The target is a LuxR family two-component transcriptional regulator from Halomonas.

Target sequence: MTNQATSEPRVYVVEDDDSVRRSLGRLLMANGYAVACHESAESMLTTLPKNSTGCALLDIGLPDMDGVQLQALLATHSPALAVIFLTGNGELGAAVNGMKHGAVDYLIKPASEETLLPVVREALRRSACTLARLAAEQRVCEAMARLTRRELEVLEHVVGGWLNKQIAADLGIAEKTVKVHRSRVMAKMRVRSVAELARQCQMLGIVGPHLPEEPPE

Starting minibinder: MTEEEMEETLEYLREKLENGMKPFELIKEIHKYSQEPGFQINPEYSIALIEILDEAIDALKEANQ

A model of the two together, with the target as the first chain:
């Protein structure tokens, strides 16, 4: 007996045309994908868990919300869900706009197996890459949450390029104390170098205070 | 959009969330305001708008249980 442990859908089809929706669903399922189909944006948003992953095939011309609008909402709701647009002939401008806002690709209807499956595979790869990046960012955030206030101040100065002596002067503490805080920061952040620490902080958009320069005289 | 206009908009959206706009219609309306430059460039107001969006999506899910 195999455990059919929860098989979250990996591919979502949002298409109001019943024939197209069923055809896509059958094609994707025949190729081994777990598929969820929706006839409208409202149907998808009603049931989709926050932070869902995989790929979503979105008809641009949905009756209740245009697909580019739905893409924008999904970018906040489920940032690791990769979007592919399904477009008819008259909707190409909207598809191009969606590409500018982070959609993976678009497909002109009707989509054959030959054109659909490679795009779905790439979208799933991009979804996995995004999920890994977000997980790495989350781990850095959690590590930073374990820093004391002083340790965070030291971290910010270190990534700002300050020397231990300069940090000590700016924070009003002994250089020995800066070295202790710096060591604890490196341990808690699980990094071995300032360069590695700086890359983690850049991931989160953290910049240190501006290192003062002496005016020329 | 002025800061006063953005505050009025947030109050309006919160009122509609509490008092009767269908959640899906509210979601669409929030998107309209998210494209306003004031909301896009002001993190405090952008965050508040996203919070209302999250609440509207939760209300949509609850209404369809």
């Amino acid at each position: 007996m195999t455990n059919q442990a929860t098989s979250e859908p990996r591919v979502y089809v949002v298409e109001d045309d019943d024939s197209v929706r069923r055809s896509l669903g059958r094609l994707l399922m025949a190729n081994g994908y777990a598929v969820a189909c929706h006839e409208s944006a409202e149907s998808m948003l009603t049931t989709l868990p926050k932070n869902s992953t995989g790929c979503a095939l979105l008809d641009i011309g949905l009756p209740d919300m245009d697909g580019v609008q739905l893409q924008a909402l999904l970018a906040t709701h489920s940032p690791a869900l990769a979007v592919i647009f399904l477009t008819g002939n008259g909707e190409l401008g909207a598809a191009v706009n969606g590409m500018k806002h982070g959609a993976v690709d678009y497909l002109i209807k009707p989509a054959s197996e030959e054109t659909l499956l490679p795009v779905v595979r790439e979208a799933l790869r991009r979804s996995a890459c995004t999920l890994a990046r977000l997980a790495a960012e989350q781990r850095v955030c959690e590590a930073m949450a374990r820093l004391t206030r002083r340790e965070l101040e030291v971290l910010e100065h270190v990534v700002g390029g300050w020397l231990n002596k300069q940090i000590a002067a700016d924070l009003g503490i002994a250089e020995k104390t800066v070295k202790v805080h710096r060591s604890r920061v490196m341990a808690k952040m699980r990094v071995r170098s300032v360069a590695e620490l700086a890359r983690q902080c850049q991931m989160l958009g953290i910049v240190g205070p501006h290192l003062p320069e002496e005016p020329p005289e | 959009m002025t800061e006063e206009e953005m505050e009025e908009t947030l109050e309006y959206l919160r009122e509609k969330l509490e008092n009767g706009m269908k959640p899906f219609e509210l979601i669409k309306e929030i998107h309209k305001y998210s494209q306003e430059p004031g909301f896009q460039i002001n993190p405090e107001y952008s965050i508040a708008l996203i919070e209302i969006l999250d609440e509207a999506i939760d209300a949509l899910k609850e209404a369809n249980q």

All structures and effects on binding here are computational calls from a structure prediction model, not measurements.

Note on His31Tyr: predicted binding goes up. On binder helix 2, the histidine touches only target Gln69, while tyrosine also reaches target Ala72 and Leu73. The larger ring plausibly helps by covering more nonpolar surface on that target helix. This variant becomes the incumbent, the design that further swaps are made on and compared with.

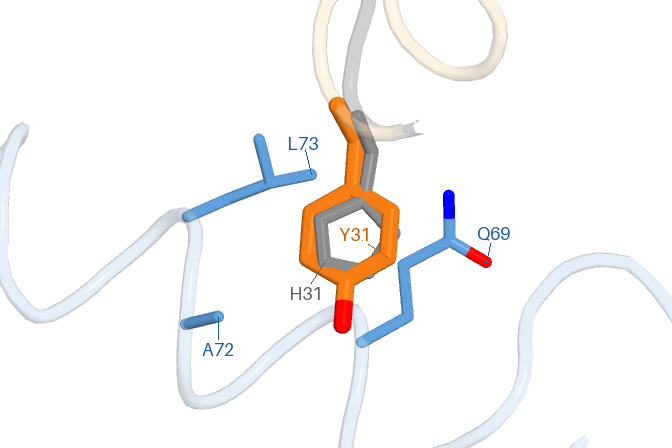
His31Tyr beside target Gln69, Ala72 and Leu73, with the old side chain gray, the new one orange and target residues blue. In every panel, a dashed line is a polar contact in that particular model; the description keeps to bonds found in a majority of the models.

Per the model, Lys61Phe probably impairs recognition of the target severely. The lysine, on binder helix 4, rests against target Thr46 and hydrogen-bonds to the backbone of target Leu48. A phenylalanine side chain cannot make that bond, which may be why the model no longer places the binder reliably. The incumbent stays.

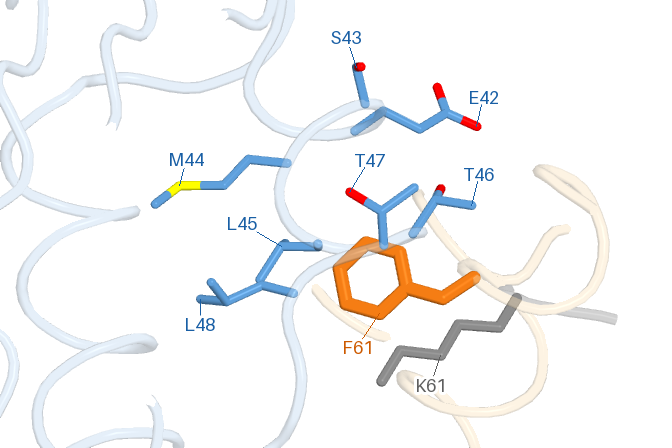
Lys61Phe laid onto the earlier design's pose, with target Glu42 through Leu48.

Per the model, binding after Tyr31Glu + Asp54Glu + Leu60Glu moves sharply downward relative to the incumbent. Beforehand, binder Tyr31 covers target Gln69, Ala72 and Leu73. On helix 4, binder Asp54 forms a salt bridge with target Lys50, and binder Leu60 lies against target Glu42, Leu45 and Thr46. Afterward there is no dependable bound arrangement. Putting charges at two packing positions, one next to an acidic target residue, is a likely cause, but the blame can't be divided among the swaps. None is kept.

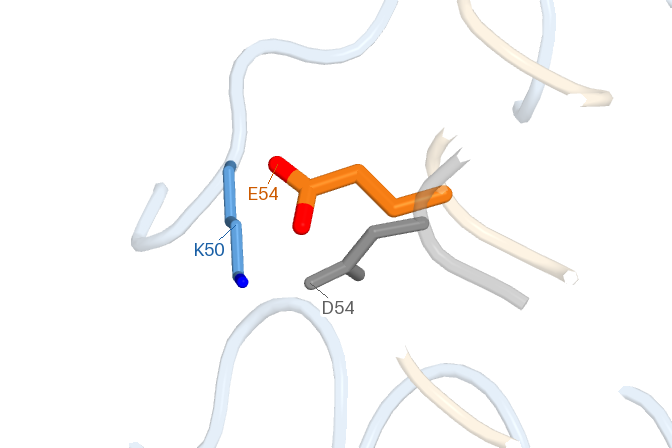
Asp54Glu laid onto the earlier design's pose, with target Lys50.

Note on Leu60Ile: predicted binding goes far down. The leucine's fit against target Glu42, Leu45 and Thr46 gives way to a complex too uncertain to read. Isoleucine is similarly hydrophobic but branches closer to the backbone, so its shape may fit poorly among the current neighbors. The incumbent is unchanged.

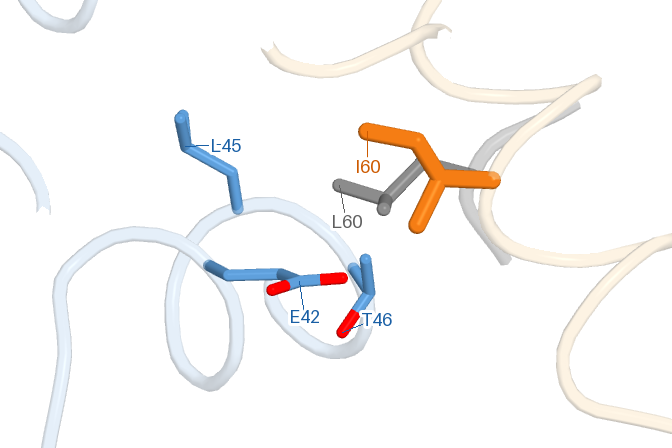
Leu60Ile with target Glu42, Leu45 and Thr46.

The model suggests that Lys61Leu badly impairs recognition of the target. Leucine offers no side-chain donor to replace the lysine's hydrogen bond to the target Leu48 backbone, and the binder's placement again becomes uncertain. In this background, two hydrophobic replacements have now fared poorly, perhaps because nothing compensates for the lost bond. The swap is dropped.

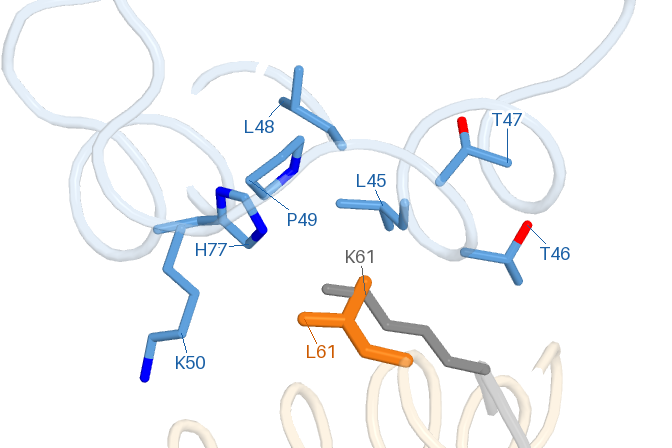
Lys61Leu with target Leu45 through Lys50 and His77.

Modelled binding after Ile57Phe + Leu60Ile + Lys61Phe moves strongly upward from the incumbent. All three sit on binder helix 4. Where binder Ile57 touched only target His77, Phe57 spans target Lys50, Leu73, Thr76 and His77. Binder Ile60 keeps target Leu45 and Thr46 but gives up Glu42. Binder Phe61 trades the lysine's contacts for packing along the target loop at Thr47, Leu48 and Pro49.

The rest of the interface adjusts too. Binder Phe24 picks up target Leu45, binder Asp54 now packs against target Lys50, and binder Asp58 gains a salt bridge to that same lysine. Binder Lys28 loses its hydrogen bond to the target Asp64 backbone.

Two of these swaps were very damaging alone, so their effect depends on context. Phe57 may seat the helix in a way that suits Ile60 and Phe61, but it is never tested alone, and the credit belongs to the combination. All three go into the new incumbent.

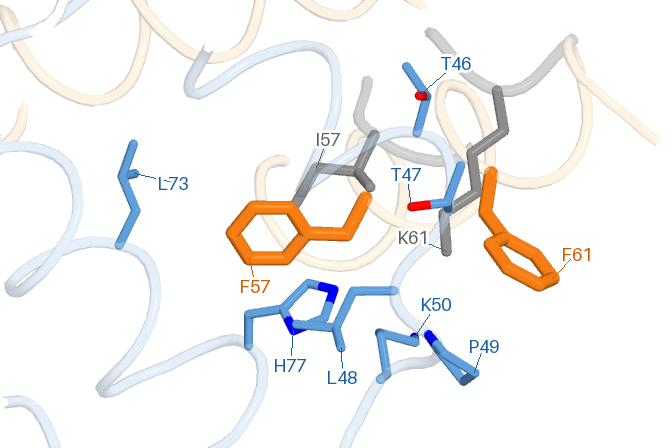
Lys61Phe and Ile57Phe with target Thr46 through Lys50, Leu73 and His77.

Note on Asn64Thr: predicted binding stays about where it was. Near the end of binder helix 4, threonine keeps the asparagine's contact with target Thr46 and adds a hydrogen bond to its backbone, while binder Tyr31 loses touch with target Ala72. The changes may offset each other, or the new bond may be worth little in competition with water. Asn64 stays.

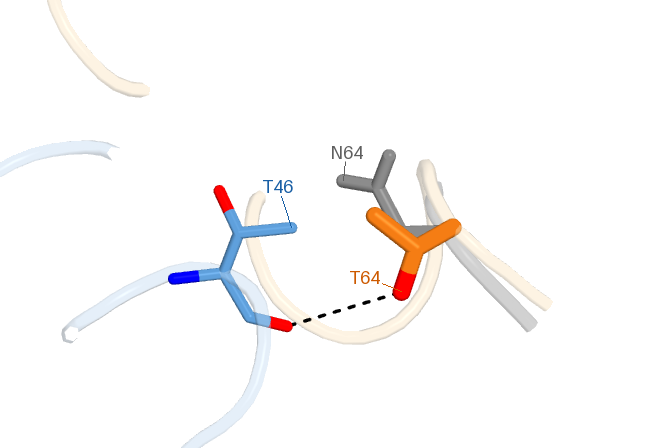
Asn64Thr with target Thr46.

Per the model, Phe24His probably does major harm to target recognition. Phe24, on binder helix 2, nestles among target Ala41, Glu42 and Leu45 on a helix and Asp64 and Met65 on a loop. With histidine, no convincing complex emerges. A smaller, more polar ring is presumably a poor match for this partly hydrophobic site, and Phe24 is retained.

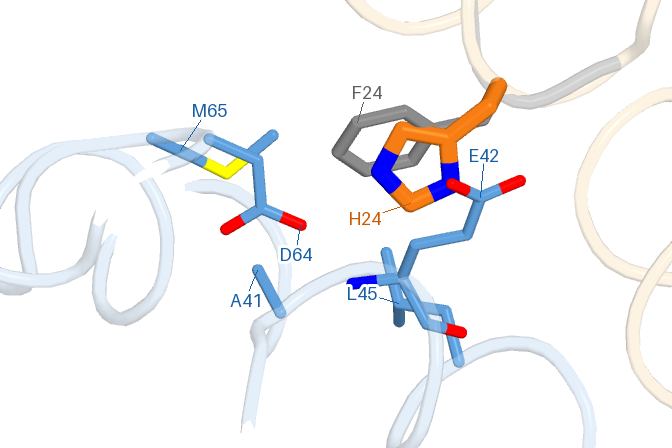
Phe24His laid onto the earlier design's pose, with target Ala41, Glu42, Leu45, Asp64 and Met65.

Relative to the incumbent, computed binding after Phe24Tyr + Ile50Gln + Asp58Tyr moves steeply downward. The first swap adds a hydroxyl to the ring lying between target Leu45 and Met65. On binder helix 4, the second makes polar a residue that only grazes target Thr76, and the third removes a salt bridge to target Lys50. The model can't settle on a placement for this variant. A crowded hydroxyl or the lost charge pair could be responsible, but neither is isolated. All three are discarded.

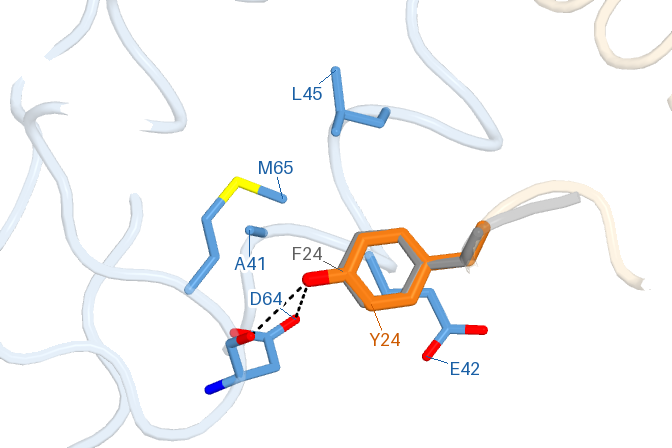
Phe24Tyr with target Ala41, Glu42, Leu45, Asp64 and Met65.

Note on Tyr31His: binding is predicted to go down. The restored histidine touches target Gln69 and Leu73 but misses Ala72, which tyrosine reaches. That contact also vanished with Asn64Thr at no clear cost, so the advantage may lie in tyrosine's overall coverage more than in Ala72 itself. Tyr31, now favored in two backgrounds, stays.

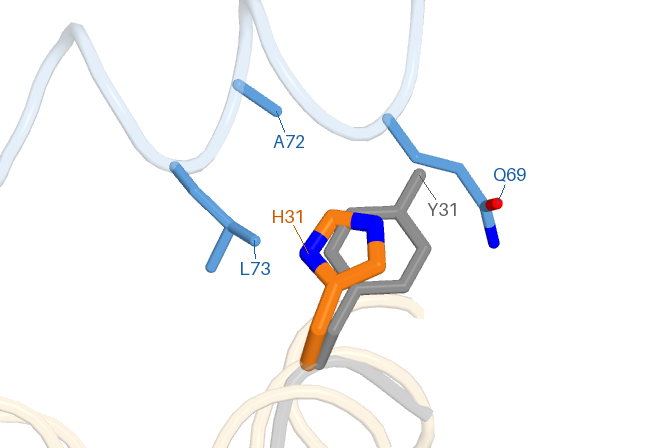
Tyr31His with target Gln69, Ala72 and Leu73.

Per the model, Lys22Leu probably enhances recognition of the target. The lysine sits in a binder loop and only brushes target Glu42, and leucine makes no consistent target contact. Elsewhere, binder Asp54 stops packing against target Lys50 but keeps the salt bridge. The contacts don't explain the gain. Leu22 joins the incumbent.

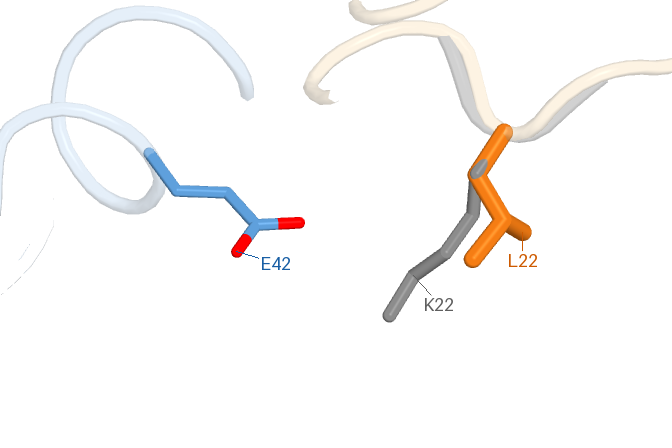
Lys22Leu with target Glu42.

Predicted binding after Leu53Ala falls far below the incumbent's. Leu53, on binder helix 4, lies against target Leu73 and Thr76, and with alanine the model finds no trustworthy docking. A methyl group is probably too short to fill that space, leaving a gap in the hydrophobic cluster around target Leu73. Leu53 is kept.

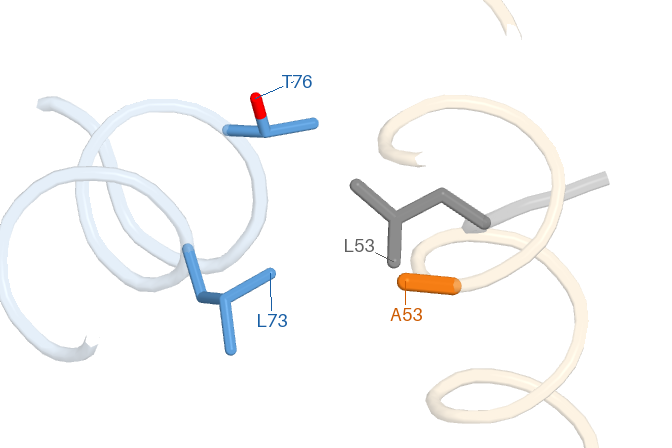
Leu53Ala with target Leu73 and Thr76.

Note on Phe61Ser: expected binding drops a long way. The ring covers target Thr47, Leu48 and Pro49, whereas serine makes only glancing contact with target Lys50. Binder Asn64 also comes away from target Thr46. In this background, the end of helix 4 seems to need a bulky side chain against the target loop, and Phe61 remains.

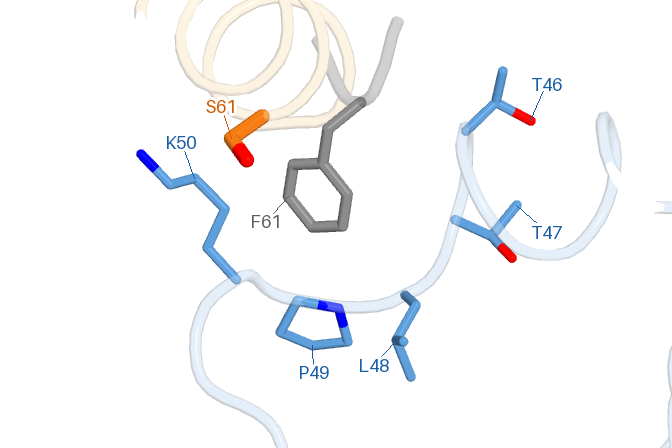
Phe61Ser with target Thr46 through Lys50.

In the model, Phe24Asn probably weakens target recognition greatly. The ring's contacts with target Ala41, Glu42, Leu45, Asp64 and Met65 give way to an uncertain complex. A short polar amide likely cannot supply the broad nonpolar face this site takes. The incumbent holds.

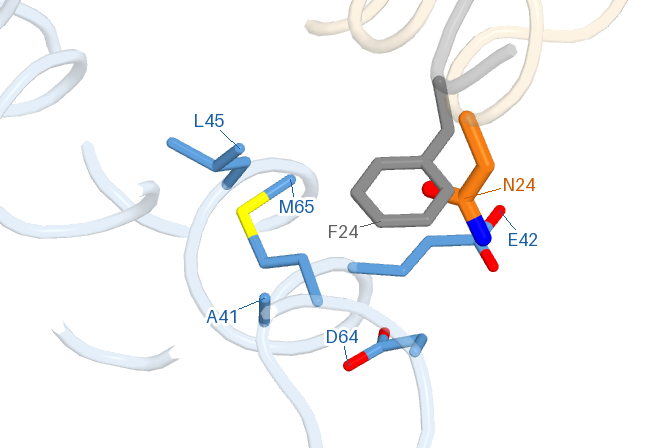
Phe24Asn laid onto the earlier design's pose, with target Ala41, Glu42, Leu45, Asp64 and Met65.

Per the model, binding after Phe24Leu moves far downward from the incumbent. Leucine keeps only target Glu42, losing Ala41, Leu45, Asp64 and Met65. Binder Lys28 regains its hydrogen bond to the target Asp64 backbone, but that doesn't rescue the variant. Hydrophobicity alone appears insufficient here, with the size and flatness of the ring mattering too. Phe24 stays.

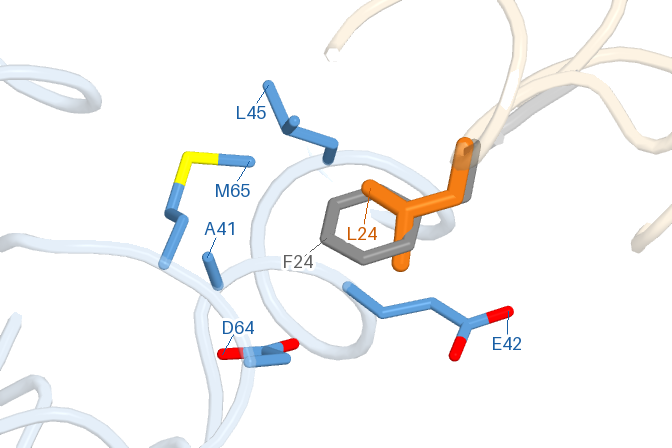
Phe24Leu with target Ala41, Glu42, Leu45, Asp64 and Met65.

Note on Asn64Lys: predicted binding goes down. Both side chains rest against target Thr46, so the contacts give no clear reason. A long, flexible, charged residue may suit this spot less well than a compact neutral one such as asparagine or threonine. The swap is not kept.

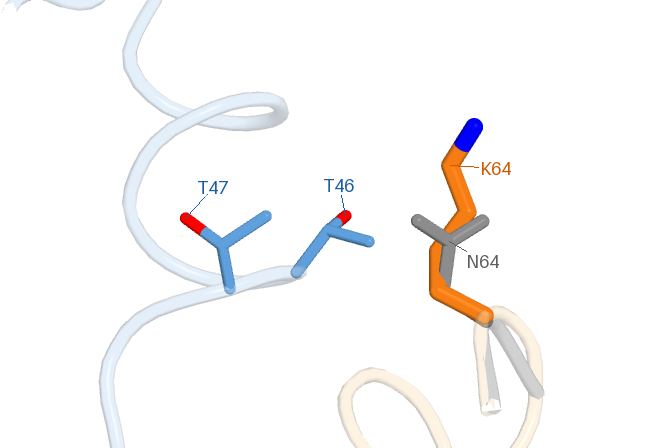
Asn64Lys with target Thr46 and Thr47.

The best design overall is Lys22Leu + His31Tyr + Ile57Phe + Leu60Ile + Lys61Phe. It is predicted to bind far better than the start, with a confidently modelled interface.

Final sequence: MTEEEMEETLEYLREKLENGMLPFELIKEIYKYSQEPGFQINPEYSIALIEILDEAFDAIFEANQ

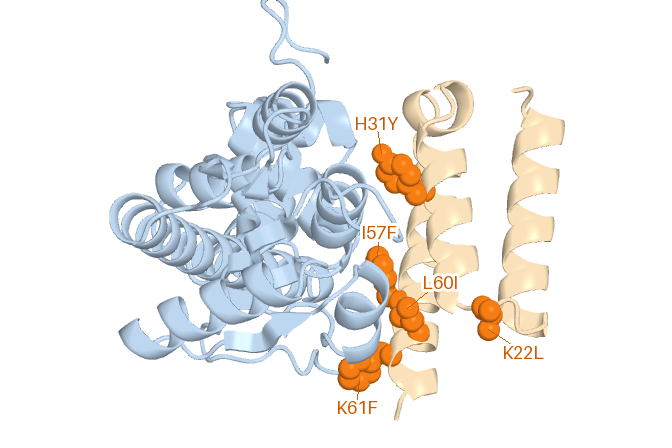
The whole final complex, with the target pale blue, the binder pale orange and side chains that differ from the start as orange spheres.

For this target, the predictions favor a largely hydrophobic, aromatic-rich face built from two binder helices. On helix 2, they favor phenylalanine at 24, between target Leu45 and Met65, and tyrosine at 31, along target Gln69, Ala72 and Leu73. Binder Ile27 and Lys28 add packing on target Leu73 and Met65 respectively, though neither was varied.

On helix 4, they favor Leu53 against target Leu73 and Thr76, plus Phe57, Ile60 and Phe61 as a set, covering the target from Leu45 through Lys50 and across to His77. Binder Asp54 and Asp58 pair with target Lys50, but their individual worth is untested. A compact neutral polar residue suits binder position 64, and leucine is preferred to lysine at 22 for reasons that remain unclear.

The predictions argue against smaller or more polar residues at binder position 24, histidine at 31, shrinking 53 or 61, and lysine at 64. They also argue against installing Ile60 or Phe61 alone, since both pay off here only as part of the trio with Phe57.